Q: The target is a RelE/ParE family toxin of a type II toxin-antitoxin system from Cytophagales: MDSGTEIIWRDEAKEDFRDALQYLSRSSLRYTEQWVDELNRKLTLLATFPEMGRIVPEKNTSFFREILVGKYRVLYIYLQKTITIVAIRHSASDVDRIQ

The starting antibody Fv, numbered sequentially along each chain, is: VH: EVQLVESGAEVKKPGSSVKVSCKASGDNASLLTISWVRQAPGQGLEWMGGITAEVGRTNYAQKFQGRVTITADESTSTAYMELSSLRSEDTAVYYCARNRPTNKPIVFSFGALLVWGQGTTVTVSS VL: QSALTQPASVSGSLGQSVTISCTGSSSDMGDDNSESWYQQHPGKAPNLMIYDNKRPSGVSNRFSGSKSGNTASLTISGLQAEDEADYYCSSSAFLKPVVFGGGTKLTVL

Backbone model:
Amino acid sequence: MDSGTEIIWRDEAKEDFRDALQYLSRSSLRYTEQWVDELNRKLTLLATFPEMGRIVPEKNTSFFREILVGKYRVLYIYLQKTITIVAIRHSASDVDRIQ
Amino acid sequence: EVQLVESGAEVKKPGSSVKVSCKASGDNASLLTISWVRQAPGQGLEWMGGITAEVGRTNYAQKFQGRVTITADESTSTAYMELSSLRSEDTAVYYCARNRPTNKPIVFSFGALLVWGQGTTVTVSS
Amino acid sequence: QSALTQPASVSGSLGQSVTISCTGSSSDMGDDNSESWYQQHPGKAPNLMIYDNKRPSGVSNRFSGSKSGNTASLTISGLQAEDEADYYCSSSAFLKPVVFGGGTKLTVL
């Protein structure tokens, strides 16, 4: 029986994704499509290898992991054969946060 | 095997609204990407809009922008299309249709409409 | 009016081949667009016959699709009476609305 790892999205992550699409598509529809294709490829890999993302050191109290898609961090949790996408953050915004 | 079952026929007065439901059922009943396509009597197919249900992203044909609202409820595997400010030229059969499954988790093109509902007849008359 | 131009009607005899064309602009039917073809019998929902020159499971190999430049073509070989129907092309692309052609009535003589 094939592994049944499910990917679900928190509402905040859905909003982050829609915001990223809107931001990227203002500049280049072709780049945005390539970015979505890369996201899809990595989500497919993630369903097969749920722990492939690196552990996020900024989160002291949880086992948040991340994968990178272009300049975006896709944050997730893996529990009970379910991958939950919890946030999508642009890497440039992290520079402003880190001093 | 998935089936799309639409709500029943509607008779509406001009100026009112209609909301048609589209429930996915069967072994693989995920909504995926749902389109709404209408066909007036004796006329061709007309795409109204669609939704990428996984992330709730909609896209509407310009002709219907501002009058159509498409939503999805993943927990019931049901999509909805609401058309407001009805006119006699909105008399048509309204189909929901689901994209052919792909190996991509998220899809933002609405082509390759493989599974079709039975159609909902909406008649707008005074 | 439809952004994709199809002939209003075509006809062919039993056993012959017919080709239905579908032409649009480069933005509506160019390299970035995926094409599909649908068959519709009277009173029934459309049925997907071709997507990106491929056939869904259960569609006869008498149906084939191609695209060259901004023109998609549906070819039906070995015409049968059941092929008499309306045929619609469509195009789709990333984050863009779907566009349907105006439809072609195929008559089998």
């Amino acid at each position: 029986m094939d592994s049944g790892t499910e990917i679900i999205w928190r509402d905040e992550a859905k909003e982050d994704f829609r915001d990223a699409l809107q931001y990227l598509s203002r500049s280049s529809l072709r780049y945005t499509e390539q970015w979505v294709d890369e996201l899809n490829r990595k989500l497919t890999l993630l369903a097969t290898f749920p722990e492939m993302g690196r552990i996020v050191p900024e989160k002291n109290t949880s086992f948040f992991r991340e994968i990178l898609v272009g300049k975006y961090r896709v944050l997730y949790i893996y529990l009970q054969k379910t991958i939950t996408i919890v946030a999508i953050r642009h890497s440039a915004s992290d520079v402003d946060r880190i001093q | 095997e998935v089936q799309l079952v639409e709500s029943g026929a509607e008779v509406k007065k001009p100026g009112s609204s209609v909301k048609v439901s589209c429930k996915a059922s069967g072994d693989n009943a995920s909504l995926l990407t749902i389109s709404w396509v209408r066909q007036a009597p004796g006329q061709g197919l007309e795409w109204m809009g669609g939704i990428t249900a996984e992330v709730g992203r909609t896209n509407y044909a310009q002709k219907f922008q501002g009058r159509v609202t498409i939503t999805a409820d993943e927990s019931t595997s049901t999509a909805y299309m609401e058309l407001s400010s009805l006119r006699s030229e909105d008399t048509a059969v309204y189909y929901c249709a689901r994209n052919r499954p792909t190996n991509k988790p998220i899809v933002f093109s609405f082509g390759a409409l493989l599974v079709w509902g039975q159609g909902t007849t909406v008649t707008v008359s005074s | 009016q439809s952004a994709l131009t199809q002939p209003a009607s075509v006809s062919g005899s039993l056993g012959q081949s017919v080709t239905i064309s579908c032409t649009g602009s480069s933005s509506d039917m160019g390299d970035d667009n995926s094409e599909s073809w649908y068959q519709q019998h009277p009173g029934k929902a459309p049925n997907l016959m071709i997507y990106d020159n491929k056939r869904p499971s259960g569609v006869s190999n008498r149906f084939s699709g191609s695209k060259s430049g901004n023109t998609a073509s549906l070819t039906i070989s070995g015409l049968q009476a059941e092929d008499e129907a309306d045929y619609y092309c469509s195009s789709s692309a990333f984050l863009k609305p779907v566009v349907f052609g105006g439809g072609t009535k195929l008559t089998v003589l």

A: All structures and binding outcomes here are computed predictions, not measurements.

Q: What does heavy-chain V55→L do? The valine rests against target W9 and F17, and its backbone hydrogen-bonds to R18.

A: Computed binding goes down. Leucine keeps those contacts and reaches target K14, so the contacts alone don't explain the drop.

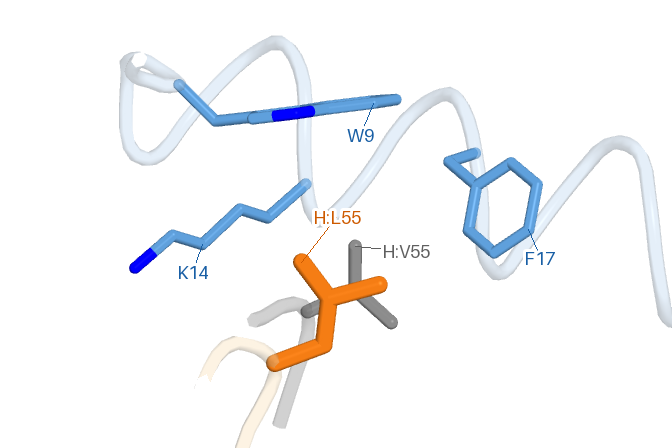
Heavy-chain V55→L, with the old side chain gray, the new one orange, and target W9, K14 and F17 blue. Dashes in these pictures mark polar contacts in a single prediction; the text counts only contacts that most of the models share.

Q: Heavy-chain K104 forms a salt bridge with target D37 and touches N40. What about K104→S?

A: Predicted affinity falls sharply, and no reliable pose emerges. Serine is short and uncharged, so losing the salt bridge is a likely cause.

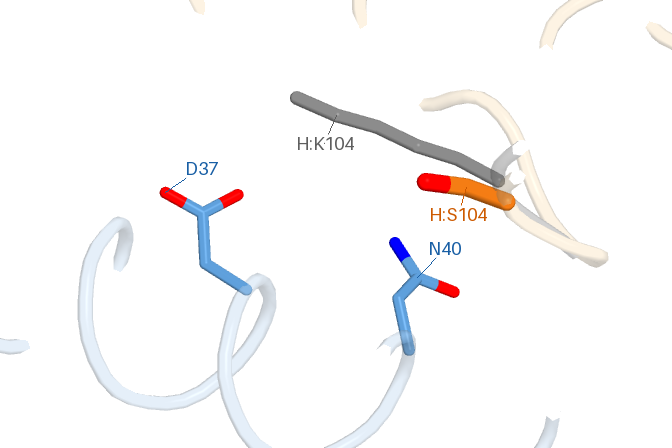
Heavy-chain K104→S, laid onto the earlier design's pose, near target D37 and N40.

Q: Suppose heavy-chain V55→Y, beside target W9 and F17, comes with light-chain F94→K. That phenylalanine lies against target L29, T32, E33 and V36.

A: The pair is predicted to destabilize the complex greatly, and the antibody can't be placed with confidence. Either edit could disrupt nonpolar packing, but their effects aren't separable.

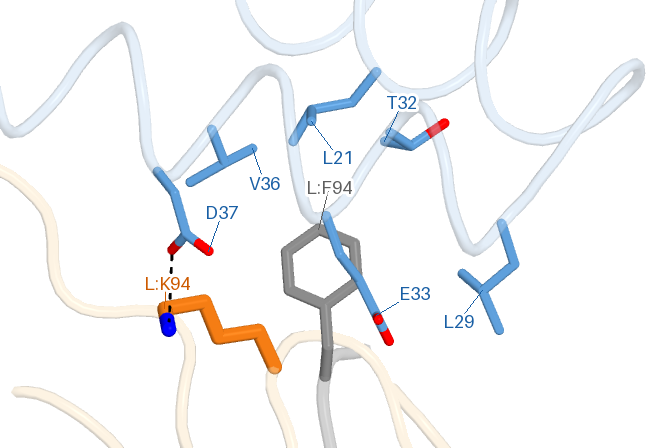
Light-chain F94→K among target L29, T32, E33 and V36.

Q: Heavy-chain G56 only grazes target R18. How does G56→E fare?

A: Predicted affinity rises sharply, and this design replaces the start as the running best. The glutamate lies against target K14 and forms a salt bridge with it, which apparently outweighs the like charge of nearby target D11.

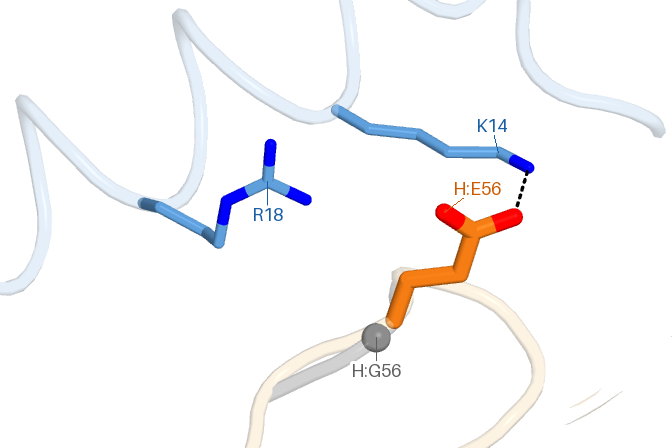
Heavy-chain G56→E near target K14 and R18.

Q: On that background, what about heavy-chain K104→T, where the lysine pairs with target D37?

A: It comes out behind in the prediction. Threonine touches target N40 but cannot supply the salt bridge, again suggesting that the positive charge matters.

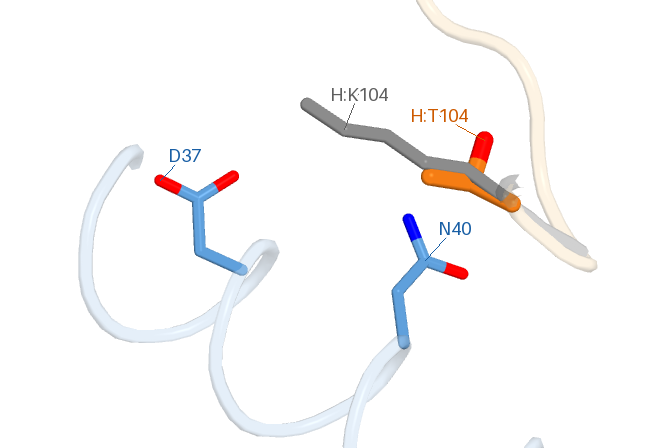
Heavy-chain K104→T beside target D37 and N40.

Q: Light-chain L95 contacts target L21 and L29. What happens with L95→Y?

A: The edit is predicted to be deleterious. Tyrosine keeps both contacts and adds a hydrogen bond to target S25, leaving no evident reason for the loss.

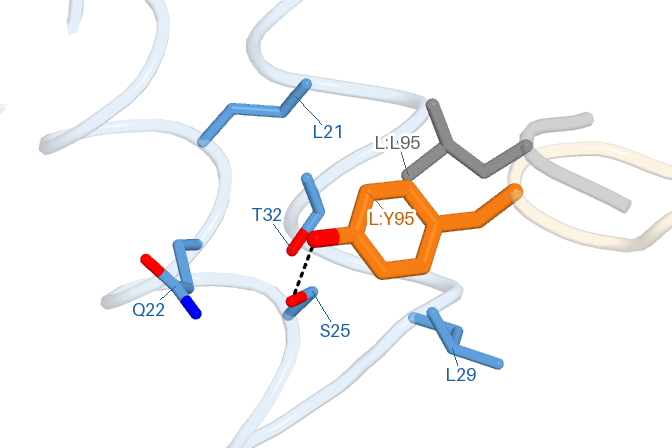
Light-chain L95→Y with target L21, S25 and L29.

Q: And heavy-chain E56→F, replacing the glutamate paired with target K14?

A: Computed binding goes down steeply. Phenylalanine finds no lasting contact, while heavy-chain E54 and V55 lose target W9, and heavy-chain R57 loses target R18. The glutamate may help hold this loop, CDR-H2, in place.

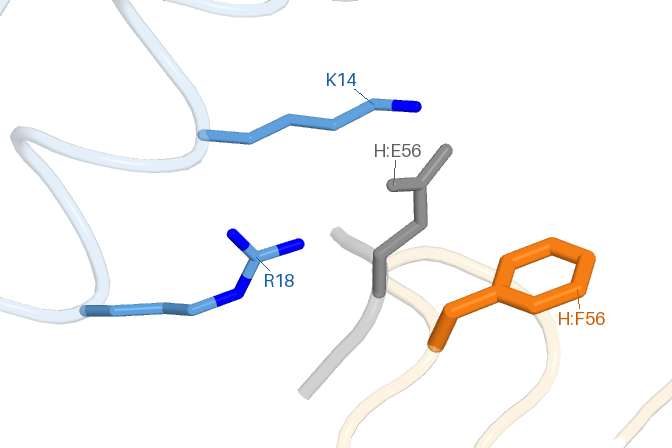
Heavy-chain E56→F near target K14 and R18.

Q: Next door, heavy-chain R57 leans on target R18 and L21. What does R57→Y do?

A: It is predicted to stabilize the complex and joins G56→E in the running best. Tyrosine retains only the contact with target L21. Perhaps the ring suits that leucine, and removing a positive charge beside target R18 eases repulsion.

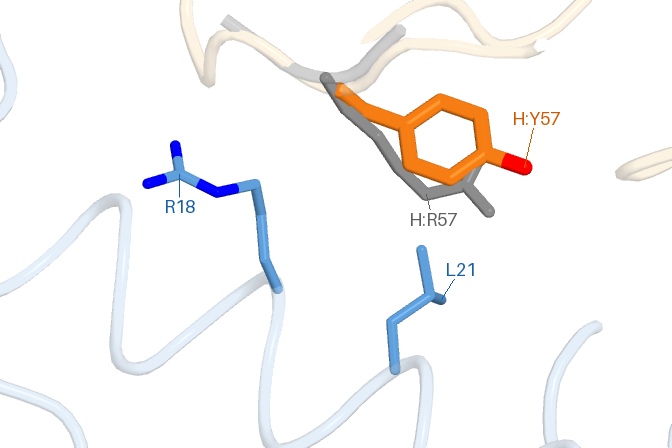
Heavy-chain R57→Y beside target R18 and L21.

Q: Heavy-chain I106 touches target W9 and L43, with a backbone hydrogen bond to N40. What about I106→T?

A: It is predicted to be neutral, and isoleucine stays. Threonine keeps the backbone bond, touches target F17 and adds a hydrogen bond to N40. Losses elsewhere may offset that: heavy-chain Y57 leaves target L21, and heavy-chain K104 loses its salt bridge.

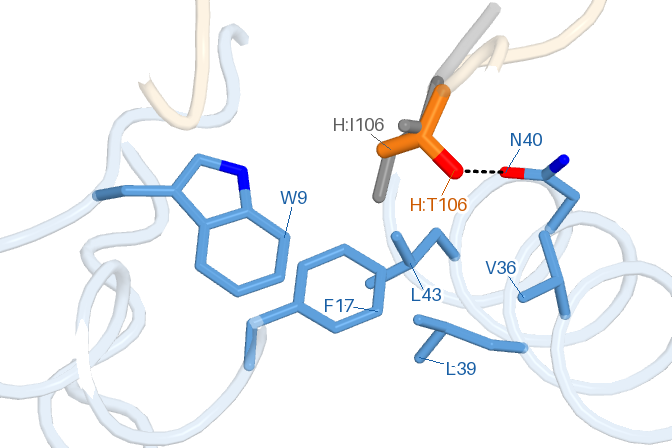
Heavy-chain I106→T among target W9, F17, N40 and L43.

Q: What if heavy-chain V55→Y accompanies light-chain F94→M? The valine meets target W9 and F17, the phenylalanine the target's helical face from L29 to V36.

A: The design comes out far behind in the prediction, with no dependable pose. Tyrosine may crowd its site, or methionine may poorly replace a flat ring; neither edit can be blamed alone.

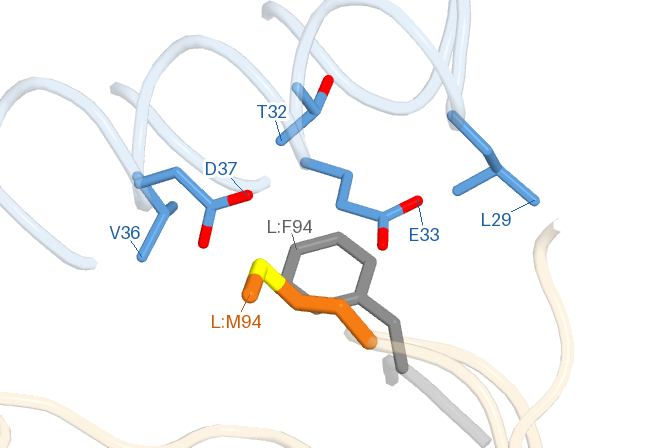
Light-chain F94→M with target L29, T32, E33 and V36.

Q: How about light-chain F94→Y by itself, against that same face?

A: Predicted affinity falls a long way. Tyrosine still touches target L29, T32, E33 and V36, so the contacts offer no explanation. One possibility is that its hydroxyl is partly buried without a hydrogen-bond partner.

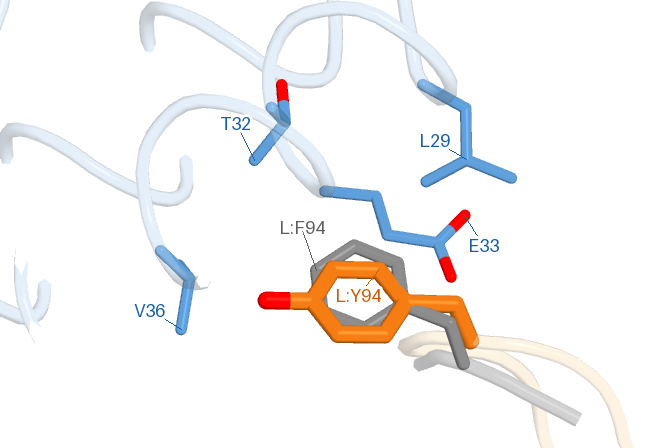
Light-chain F94→Y against target L29, T32, E33 and V36.

Q: What does heavy-chain V55→W do where the valine meets target W9 and F17?

A: It is predicted to destabilize the complex. Tryptophan keeps the valine's contacts and adds target K14. Although heavy-chain I106 and light-chain K96 gain contacts, heavy-chain E54 loses target W9 and heavy-chain E56 stops packing against target K14. The extra bulk may displace its neighbors.

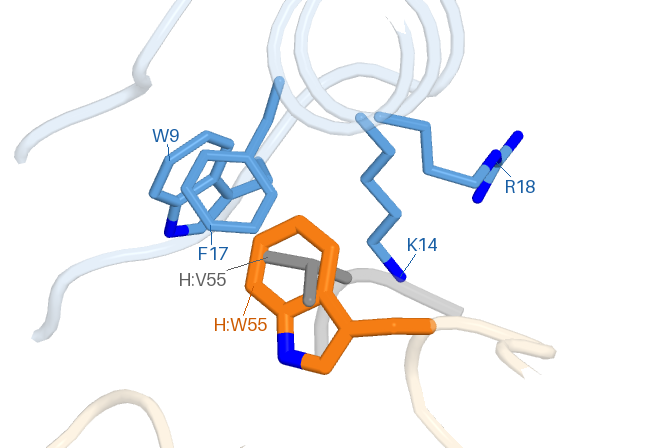
Heavy-chain V55→W among target W9, K14, F17 and R18.

Q: And heavy-chain E56→Y, at the salt bridge to target K14?

A: Computed binding goes down. Tyrosine merely brushes target R18. Like glycine and phenylalanine, it offers target K14 no negative charge, which probably explains why they all trail glutamate.

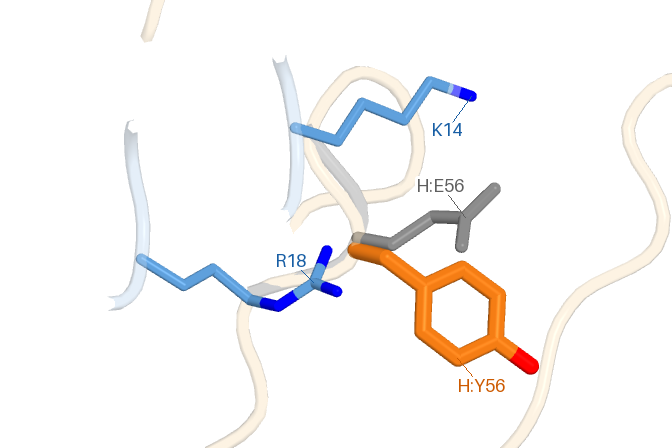
Heavy-chain E56→Y near target K14 and R18.

Q: Heavy-chain E54 sits against target W9. What follows from E54→F?

A: The edit is predicted to be strongly deleterious. Phenylalanine still touches target W9, but heavy-chain I106 trades target L43 for F17, and light-chain F94 loses target L29. The large ring may shift how the antibody sits.

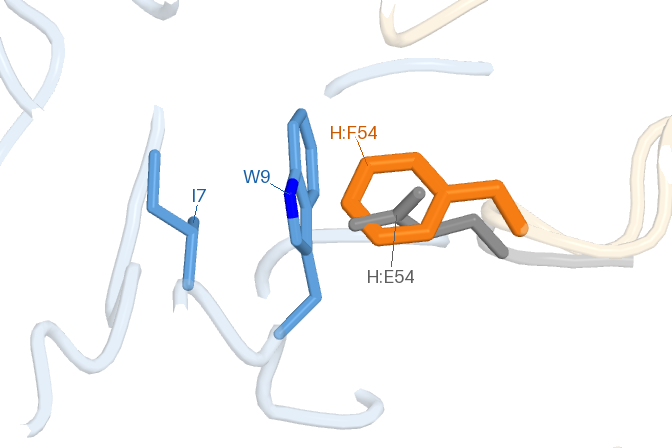
Heavy-chain E54→F beside target I7 and W9.

Q: Heavy-chain F108 nestles against target F17, L21 and V36. What about F108→R?

A: Predicted affinity falls. Arginine keeps target V36 and forms salt bridges with E33 and D37, but leaves F17 and L21, while heavy-chain K104 loses its own bridge to target D37. The new charge pairs seem not to repay those losses.

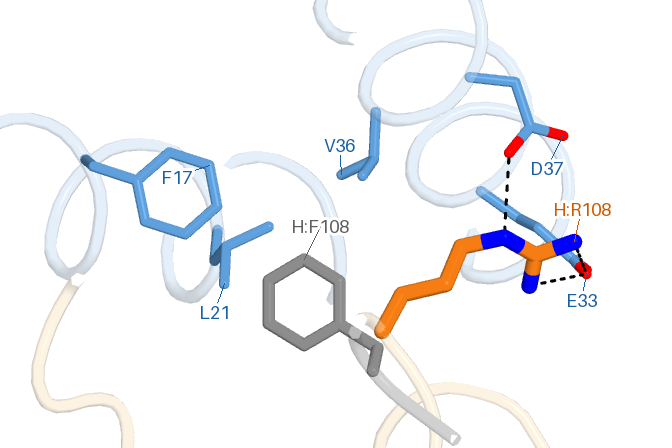
Heavy-chain F108→R with target F17, L21, E33, V36 and D37.

Q: How do heavy-chain E54→I and F108→L fare together? The glutamate touches target W9, the phenylalanine target F17, L21 and V36.

A: Computed binding goes up, and both edits enter the running best. Each new residue keeps its predecessor's contacts, and heavy-chain I106 gains target F17 and L39. Medium-sized aliphatic side chains may let this nonpolar surface fit more closely, though neither edit can be credited alone.

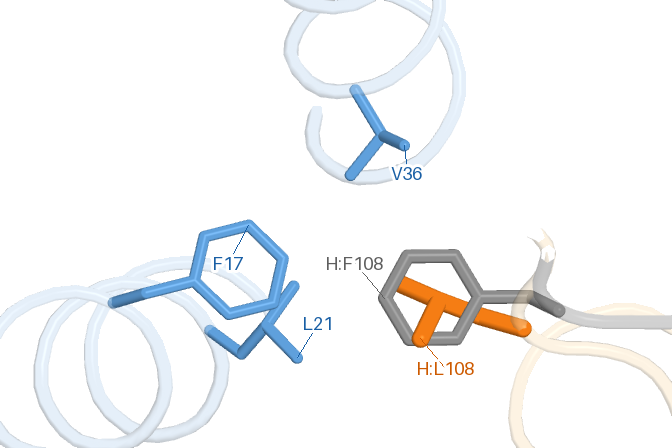
Heavy-chain F108→L against target F17, L21 and V36.

Q: What about heavy-chain I106→Q with L108→W? The isoleucine contacts target W9, F17, L39 and L43 and bonds to N40 through its backbone; the leucine contacts target F17, L21 and V36.

A: Together they are predicted to destabilize the complex severely. Glutamine only skims target W9, N40 and L43, and tryptophan keeps F17 and V36 but loses L21. Polarity at a greasy site, excess bulk, or both could be responsible.

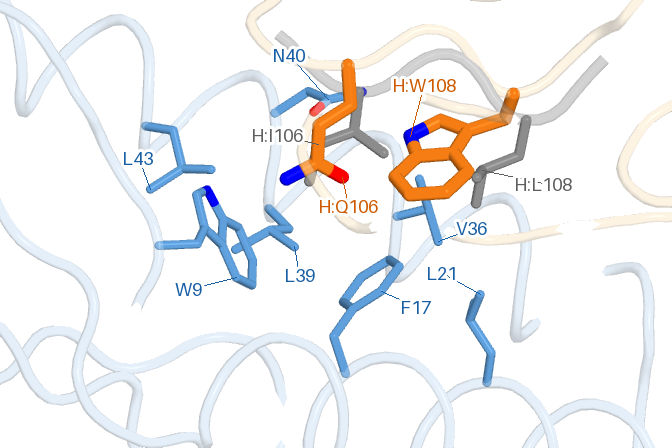
Heavy-chain I106→Q and L108→W among target W9, F17, L21, V36, N40 and L43.

Q: Which design is best overall?

A: The one carrying heavy-chain E54→I, G56→E, R57→Y and F108→L. It comes out far ahead of the start in the prediction, with a confidently modeled interface: VH: EVQLVESGAEVKKPGSSVKVSCKASGDNASLLTISWVRQAPGQGLEWMGGITAIVEYTNYAQKFQGRVTITADESTSTAYMELSSLRSEDTAVYYCARNRPTNKPIVLSFGALLVWGQGTTVTVSS VL: QSALTQPASVSGSLGQSVTISCTGSSSDMGDDNSESWYQQHPGKAPNLMIYDNKRPSGVSNRFSGSKSGNTASLTISGLQAEDEADYYCSSSAFLKPVVFGGGTKLTVL

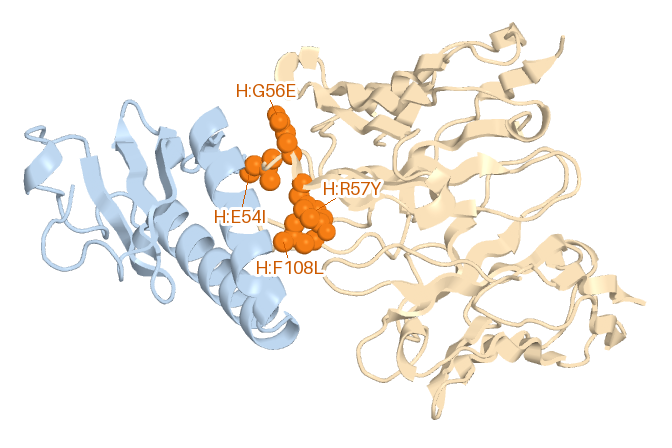
The whole final complex, with the target pale blue, the binder pale orange, and side chains that differ from the start as orange spheres.

Q: So what does this target want from a binder?

A: The predictions favor closely fitted nonpolar side chains flanked by salt bridges. Heavy-chain I54 and V55 in CDR-H2, with P105, I106 and L108 in CDR-H3, cover target W9, F17, L21, V36, L39 and L43. The favored charges are a glutamate at heavy-chain 56 for target K14 and a lysine at heavy-chain 104 for target D37. Tyrosine is preferred to arginine at heavy-chain 57, beside target L21. Around target L29, the models favor keeping light-chain F94 and L95, where tyrosine lowers predicted affinity at either position.

They argue against enlarging heavy-chain V55, placing phenylalanine at heavy-chain 54, giving up either salt bridge, or putting arginine at heavy-chain 108. Extra contacts alone are no assurance of higher predicted affinity, especially when they come at a neighbor's expense.